Q: The target is a DUF2478 domain-containing protein from a Rhodospirillaceae bacterium: MTDSTAMNENTPAWHAWMRPDQRTGYAVAAVASNGSGTTGLVLTEVARRLQAEGHRLAGVVQIEQDRDPDALCDMVLTVLPDGPRIDITQILGRHAQSCRLDQQALEDAVGFVDRSLDDRSQLLVINKFGKRESEGGGFRQTIARAVELDVPVLLGIGTEERHALEDYIGEDLVILPDDAGTILAWCHSCLEKH

The starting nanobody, numbered sequentially along its chain, is: QVQLQESGGGLVQAGGSLRLSCAASGRTFSIGTMGWFRQAPGKEREFVAAIILDGGSTYDADSVKGRFAISRDNAKNTVYLQMNSLKPEDTAVYYCAANKKEYFSSSSLRYDYWGQGTQVTVSS

Folding the sequences together gives this model.
């Protein structure tokens, strides 16, 4: 009795900029929002757990903050593994309580991540693939570099940017629920194969 | 209540150096971040540099990176801004600022305490 299934393994095609000739499917996963606005905090918890286990991370996670119904004005990122915390919002006057992305602060956060990301990094965590990334800026090139370095990537995404991310990453993109246990299981599977 | 007092401003020739100091007094235990802003005539107040007191992490604006360095003394109540390779464009009133939180922000609205300012003038 013999079993001779020596067939080619299907290698997923990558977008051209992602260096498609490589190993098995690179590990790029996106955490889809469940609409409650908690994805950033879930990614922060996942990163905390992985760092407590001794893994070397790169990227950014959202800090925890006091509950504020208008929390969009208080986005502060922690740069992994040991980097600073940086506020990436602009506050538009007291009365309006409105905010928008501080593009310079975002570029600075990208710079901090780029300086720490290298081939010893075990996972890149980006709290959100958002509008800036869908337009070609922000952390977009950082993600590409992580793939080039064979570093797994874990992203948060909003509903409006999911299509752009799927086009960008292609068939290897894994969509995960907004659930810390499921996300951690995926992360551990990537860390064990690497 | 925290009071901040800047010192060290003055006139300096382009290419020269100057060191600003900011002494904090009062309830200084509550301060998490100290930093510097500047305001040139006719312009809005601009972030320059900041230091998170616990751990000493620093952050510089791109316009001064590599030329300016923020630091603190071991007593933790005074921060310094070392300004090297000064250019006429660095001419401004420099303000010390402090925030209760331990994160960097380029938004002046995030800072709770402010000094009176010290003039720096860089001649060509």
């Amino acid at each position: 009795m013999t079993d001779s299934t020596a067939m080619n393994e299907n290698t997923p095609a990558w977008h051209a900029w992602m260096r498609p000739d490589q190993r098995t499917g690179y590990a790029v996963a996106a955490v889809a929002s469940n609409g409650s606005g908690t994805t950033g905090l879930v990614l922060t918890e996942v990163a905390r757990r992985l760092q407590a286990e001794g893994h070397r991370l790169a990227g950014v996670v959202q800090i925890e903050q006091d509950r504020d119904p208008d929390a969009l004005c208080d986005m502060v990122l922690t740069v992994l593994p040991d980097g600073p915390r940086i506020d990436i919002t602009q506050i538009l006057g007291r009365h309006a309580q409105s905010c928008r992305l501080d593009q310079q602060a975002l570029e600075d956060a990208v710079g901090f991540v780029d300086r720490s990301l290298d081939d010893r990094s075990q996972l890149l965590v980006i709290n959100k693939f958002g509008k800036r990334e869908s337009e070609g800026g922000g952390f977009r090139q950082t993600i590409a570099r992580a793939v080039e370095l064979d570093v797994p990537v874990l992203l948060g995404i909003g509903t409006e940017e999911r299509h752009a991310l799927e086009d960008y990453i292609g068939e290897d993109l894994v969509i995960l629920p907004d659930d810390a246990g499921t996300i951690l299981a995926w992360c551990h599977s990537c860390l064990e194969k690497h | 209540q925290v009071q901040l007092q800047e010192s060290g401003g003055g006139l300096v020739q382009a290419g020269g150096s100057l060191r600003l100091s900011c002494a904090a007094s009062g309830r200084t235990f509550s301060i998490g971040t100290m930093g510097w802003f500047r305001q040139a005539p006719g312009k809005e107040r601009e972030f320059v540099a900041a230091i998170i007191l616990d751990g000493g992490s620093t952050y510089d604006a791109d316009s001064v990176k590599g030329r300016f360095a923020i630091s603190r003394d071991n007593a933790k109540n005074t921060v310094y801004l070392q300004m090297n390779s000064l250019k006429p464009e660095d001419t401004a009133v420099y303000y010390c600022a402090a925030n209760k939180k331990e994160y960097f922000s380029s938004s002046s609205l995030r800072y709770d305490y402010w000094g009176q300012g010290t003039q720096v003038t860089v001649s060509s």

A: Every structure and outcome here is a computed prediction, with no laboratory measurement behind it.

Q: How does mutating the binder's leucine 109 to phenylalanine affect recognition of the target?

A: Predicted recognition improves, making this the current lead. In the CDR3 loop, leucine rests against the target's Ile91, whereas phenylalanine reaches its Arg94. The flat ring may suit arginine's broad side chain.

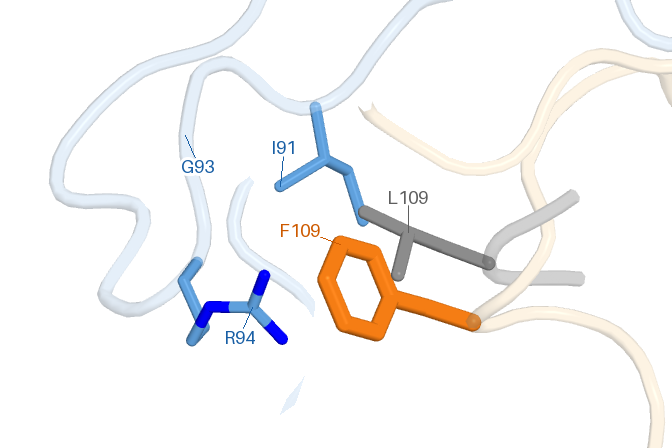
Leucine 109 to phenylalanine near the target's Ile91, Gly93 and Arg94, with the old side chain gray, the new one orange and target residues blue. Throughout, dashed lines are the polar contacts of just the one model drawn; some don't hold up in repeat predictions, and the text doesn't count them.

Q: Is the phenylalanine 104 to tyrosine variant worth synthesizing for tighter binding?

A: No, it is predicted to bind far worse, with no reliable placement on the target. Phe104 in CDR3 nestles against the target's Pro84 and Ile86 while its backbone hydrogen-bonds to the strand at Arg85 and Asp87. That nonpolar spot probably cannot accommodate an added hydroxyl.

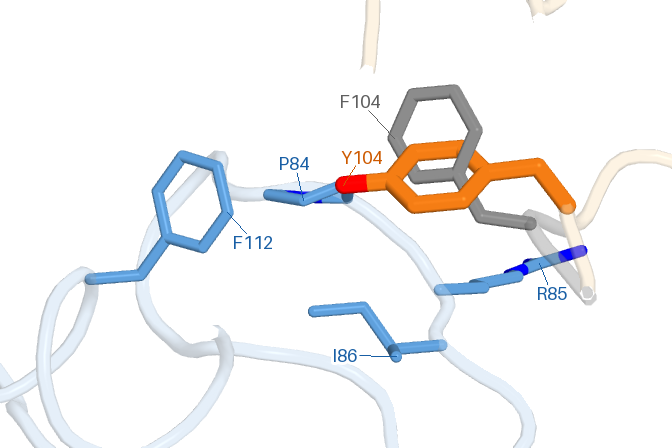
Phenylalanine 104 to tyrosine beside the target's Pro84, Arg85, Ile86 and Phe112.

Q: Does changing glutamate 102 to lysine and tyrosine 103 to lysine compromise binding?

A: Yes, severely: the prediction finds no convincing complex. In CDR3, Glu102 grazes the target's Arg85, and Tyr103 lies across its Val76, Arg85 and Asp87. Losing the ring and placing positive charges near Arg85 could both hurt.

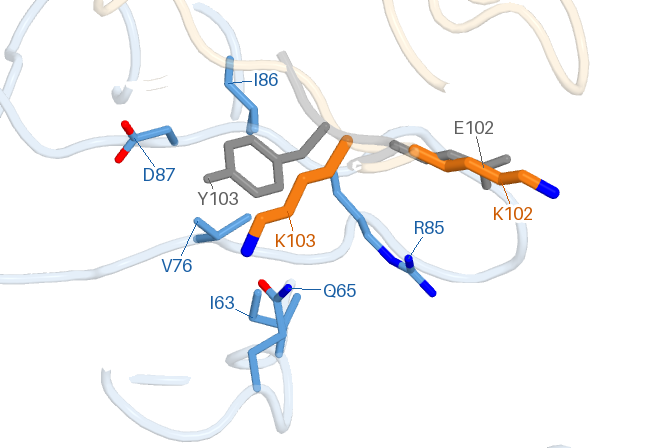
Glutamate 102 to lysine and tyrosine 103 to lysine, overlaid on the earlier pose near the target's Val76, Arg85 and Asp87.

Q: Weaker or stronger: the binder with tyrosine 103 to tryptophan?

A: Much weaker in the prediction, which settles on no trustworthy arrangement. Aromatic character alone seems insufficient over the target's Val76, Arg85 and Asp87. Tryptophan may be the wrong shape for the space tyrosine fills.

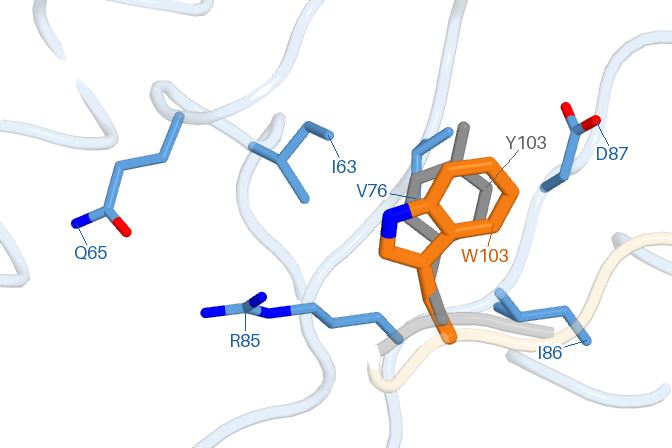
Tyrosine 103 to tryptophan near the target's Val76, Arg85 and Asp87.

Q: What happens to complex formation with lysine 101 to histidine plus tyrosine 103 to tryptophan?

A: It is predicted to be strongly disfavoured, again without dependable docking. Lys101 in CDR3 has no consistent target partner in this lead. Tryptophan alone already causes such a loss, and histidine offers no rescue.

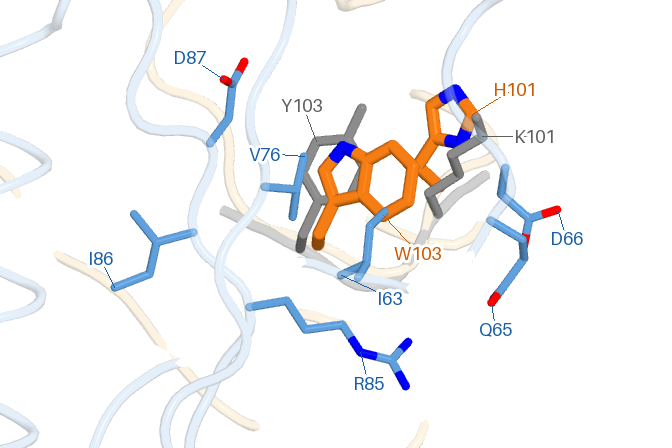
Lysine 101 to histidine and tyrosine 103 to tryptophan near the target's Asp66, Val76 and Arg85.

Q: How do serine 105 to proline and phenylalanine 109 to glycine affect recognition?

A: Predicted recognition suffers badly, and the binder's position becomes uncertain. Ser105 in CDR3 hydrogen-bonds to the target's Asp87, which proline cannot do, and glycine removes the ring that meets its Arg94. Either could also reshape the loop.

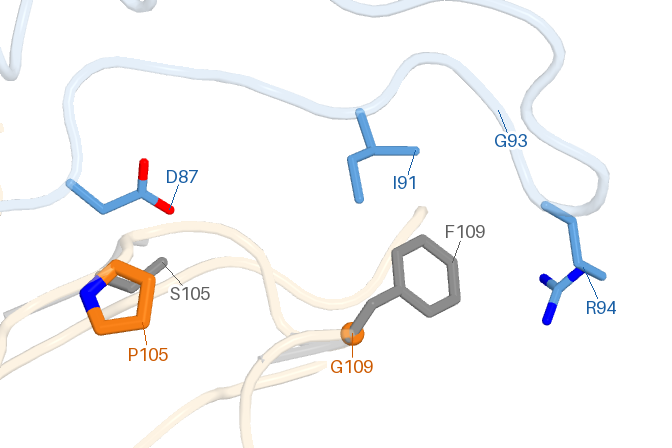
Serine 105 to proline and phenylalanine 109 to glycine, overlaid on the earlier pose near the target's Asp87, Ile91 and Arg94.

Q: Is a variant with serine 57 to arginine and serine 106 to arginine worth making?

A: Yes, it is predicted to bind far better and becomes the current lead. In CDR2, Ser57 only brushes the target's Pro84; arginine lies against it, hydrogen-bonds to the Gly83 backbone and forms a salt bridge with Asp82. In CDR3, Arg106 replaces serine's hydrogen bond to the target's Asp102 with a salt bridge and leans on the helix at Gln104 and Ala105.

Long, positive side chains plausibly suit these acidic sites, though neither mutation is isolated. The gain comes despite some lost contacts, including binder Phe109 with target Arg94.

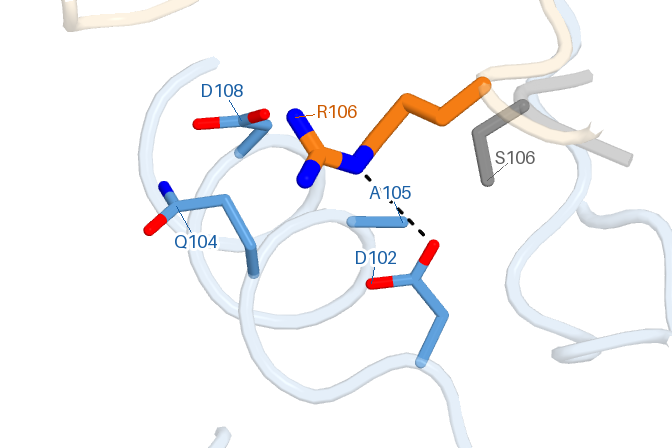
Serine 106 to arginine beside the target's Asp102, Gln104 and Ala105.

Q: Do isoleucine 52 to leucine and serine 107 to asparagine compromise binding?

A: No, predicted binding roughly matches the current lead, which stays. Position 52 in CDR2 merely shifts from skimming the target's Arg85 to skimming Pro84. In CDR3, Asn107 turns serine's faint contacts into hydrogen bonds with the target's Asp87 and Thr89 backbone, plus packing against Ile91. Extra contacts need not bring a gain.

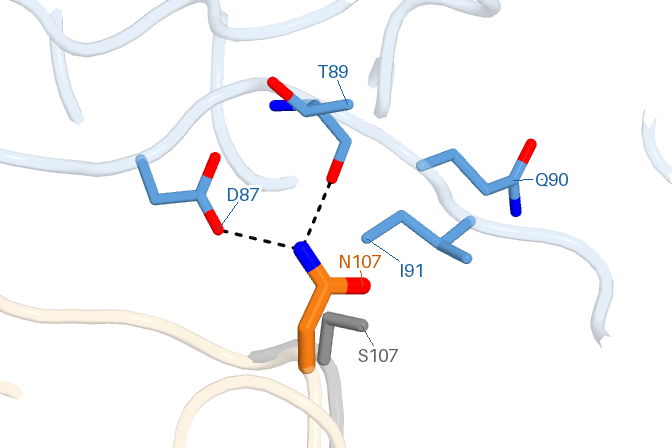
Serine 107 to asparagine near the target's Asp87, Thr89 and Ile91.

Q: Weaker or stronger: lysine 100 to glutamate with glutamate 102 to aspartate?

A: Much weaker, by prediction. Position 100 in CDR3 has no lasting target contact either way. Glu102 makes a backbone hydrogen bond to the target's Arg85, whereas Asp102 makes a salt bridge to it. The shorter side chain might pull the loop out of place, but the contacts do not explain so large a drop.

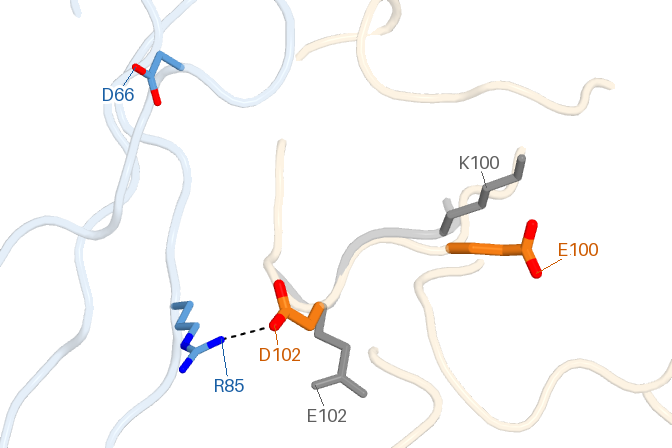
Lysine 100 to glutamate and glutamate 102 to aspartate, with the target's Asp66 and Arg85.

Q: What is the outlook for complex formation with serine 107 to asparagine and phenylalanine 109 to asparagine?

A: It is predicted to be disfavoured. Asn107 gains the same contacts as before. However, Phe109 now covers the target's Ile91 and Gly93, while Asn109 scarcely reaches Ile91, and the binder's Arg110 also loses touch with that residue. Since Asn107 is tolerated in the earlier pair, losing the nonpolar ring is the likelier cause.

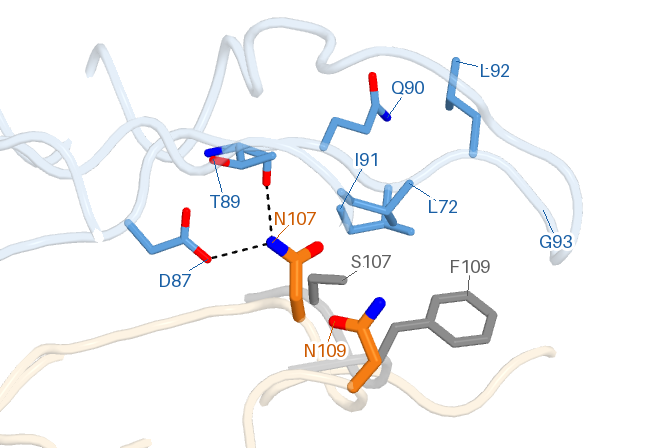
Serine 107 to asparagine and phenylalanine 109 to asparagine near the target's Asp87, Thr89, Ile91 and Gly93.

Q: How does recognition respond to tyrosine 59 to valine and arginine 110 to glycine?

A: Predicted recognition suffers. Tyr59 in CDR2 touches the target's Ile86 and hydrogen-bonds to Asp108; valine contacts Asp108 and Phe112 but cannot make that bond. Glycine in CDR3 gives up Arg110's salt bridges to the target's Asp68, Asp74 and Asp87. The binder's Arg106 also loses its salt bridge, so the damage may be shared.

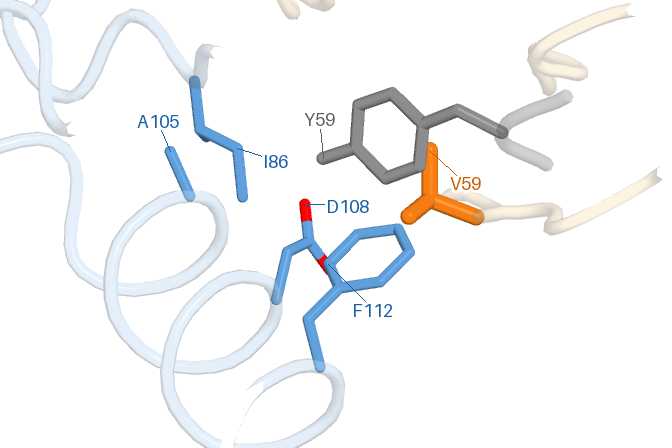
Tyrosine 59 to valine near the target's Ile86, Asp108 and Phe112.

Q: Would lysine 101 to aspartate with serine 105 to asparagine be worth synthesizing?

A: No, predicted binding is far worse, with no credible docked structure. In this lead, Lys101 hydrogen-bonds to the backbone of the target's Asp66 and Arg67. Aspartate could be repelled by that acidic loop, and asparagine may be too large for Ser105's place against the target's Asp87.

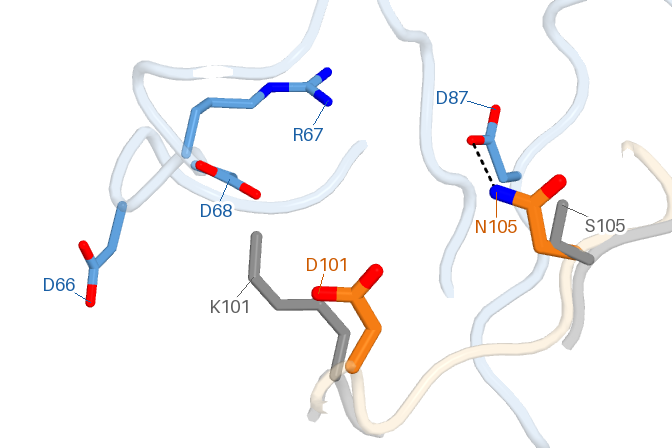
Lysine 101 to aspartate and serine 105 to asparagine near the target's Asp66, Arg67, Asp68 and Asp87.

Q: Does arginine 106 to leucine compromise binding?

A: Yes, heavily, and the model cannot place the binder with confidence. Leucine can neither form arginine's salt bridge to the target's Asp102 nor hydrogen-bond to it as the original serine does. That aspartate appears to need a polar partner.

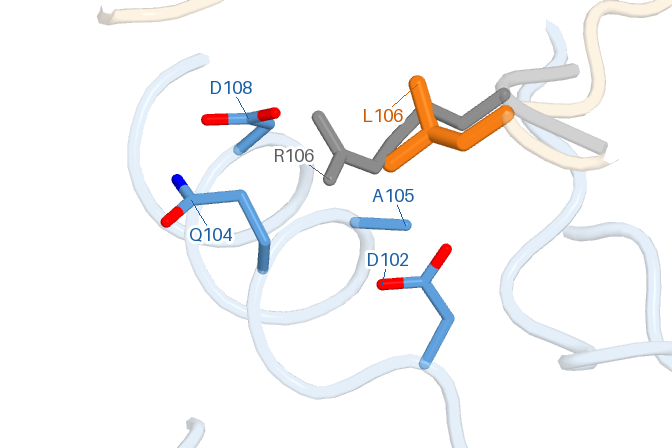
Arginine 106 to leucine, overlaid on the earlier pose beside the target's Asp102, Gln104 and Ala105.

Q: Weaker or stronger: arginine 57 to lysine with tyrosine 103 to serine?

A: Weaker, in the prediction. Lys57 stays against the target's Gly83 and Pro84 but lacks arginine's salt bridge and backbone hydrogen bond. Ser103 keeps contact with the target's Arg85 while losing Val76 and Asp87. Either loss could contribute.

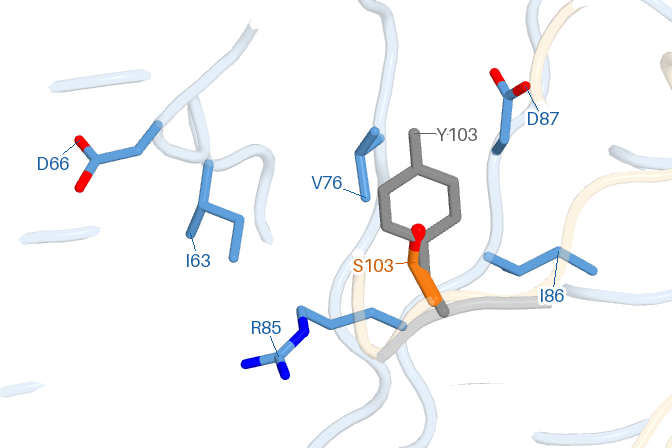
Tyrosine 103 to serine near the target's Val76, Arg85 and Asp87.

Q: What do asparagine 99 to serine and lysine 100 to glutamate do to complex formation?

A: It is predicted to be favoured, and this variant becomes the current lead. Neither CDR3 position consistently touches the target before or after, so direct contacts do not explain the gain; loop shape might. With Glu100 tolerated here, glutamate 102 to aspartate looks the likelier cause of the earlier drop.

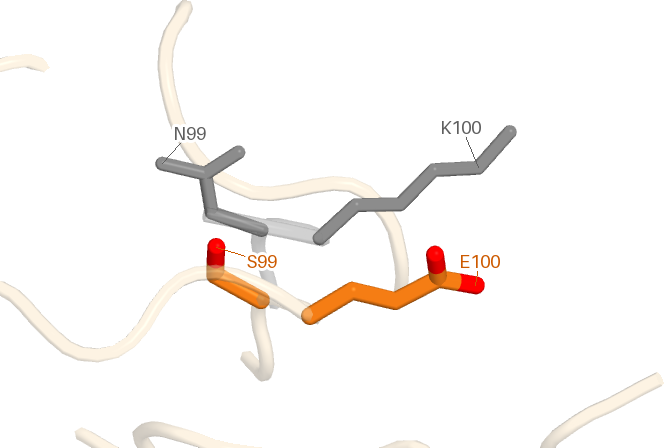
Asparagine 99 to serine and lysine 100 to glutamate, with no target residue close enough to draw.

Q: How do serine 107 to arginine and phenylalanine 109 to isoleucine affect recognition?

A: Predicted recognition suffers greatly, leaving no well-defined complex. Ser107 sits lightly by the target's Asp87 and Ile91, where arginine may not fit. Branched isoleucine may also cover the target's Ile91 and Gly93 less well than phenylalanine.

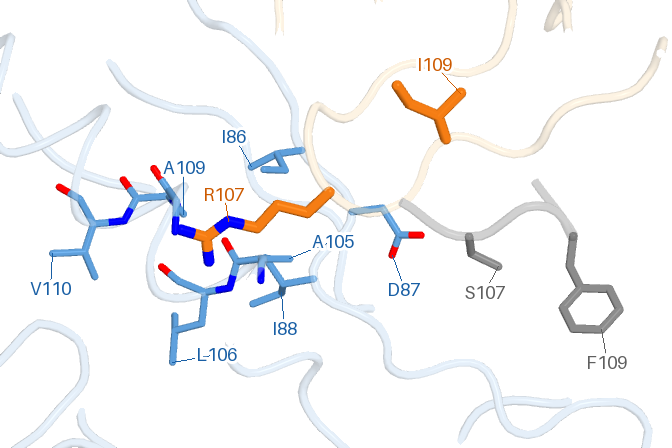
Serine 107 to arginine and phenylalanine 109 to isoleucine, overlaid on the earlier pose near the target's Ile86, Asp87 and Ala105.

Q: Which design is best overall?

A: The one carrying Arg57, Ser99, Glu100, Arg106 and Phe109, with a confidently modelled interface and far better predicted binding than the start: QVQLQESGGGLVQAGGSLRLSCAASGRTFSIGTMGWFRQAPGKEREFVAAIILDGGRTYDADSVKGRFAISRDNAKNTVYLQMNSLKPEDTAVYYCAASEKEYFSRSSFRYDYWGQGTQVTVSS

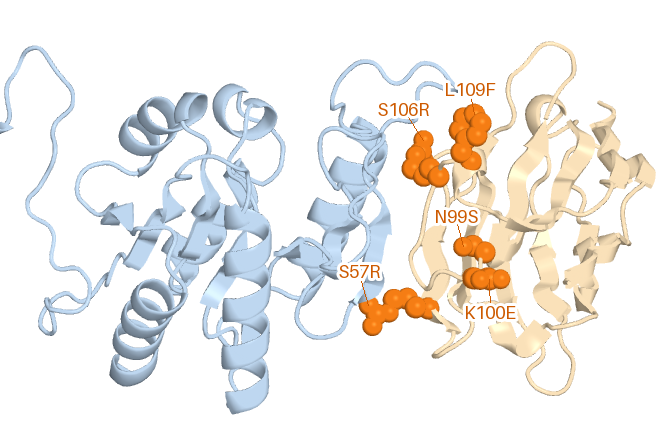
The final complex, with the target pale blue, the binder pale orange and side chains that differ from the start as orange spheres.

Q: What does this target want from a binder?

A: The predictions favour a CDR3 fitted closely to the target's strand from Pro84 to Asp87. On the binder, that means tyrosine at 103, phenylalanine at 104, a small hydrogen-bonding serine at 105 and glutamate at 102, which forms a salt bridge with the target's Arg85 in the final model.

Around that core, they favour binder Arg106 against target Asp102, and Phe109 over the target's Ile91 and Gly93. Evidence from paired mutations also supports binder Arg57 by target Gly83 and Pro84, Tyr59 by Asp108, and Arg110 by Asp87.

They disfavour enlarging the rings at binder positions 103 and 104 or putting leucine at 106. Less certainly, they argue against shortening Glu102, replacing Ser105 or placing arginine at 107. Even seemingly conservative swaps in this loop can carry a large predicted cost.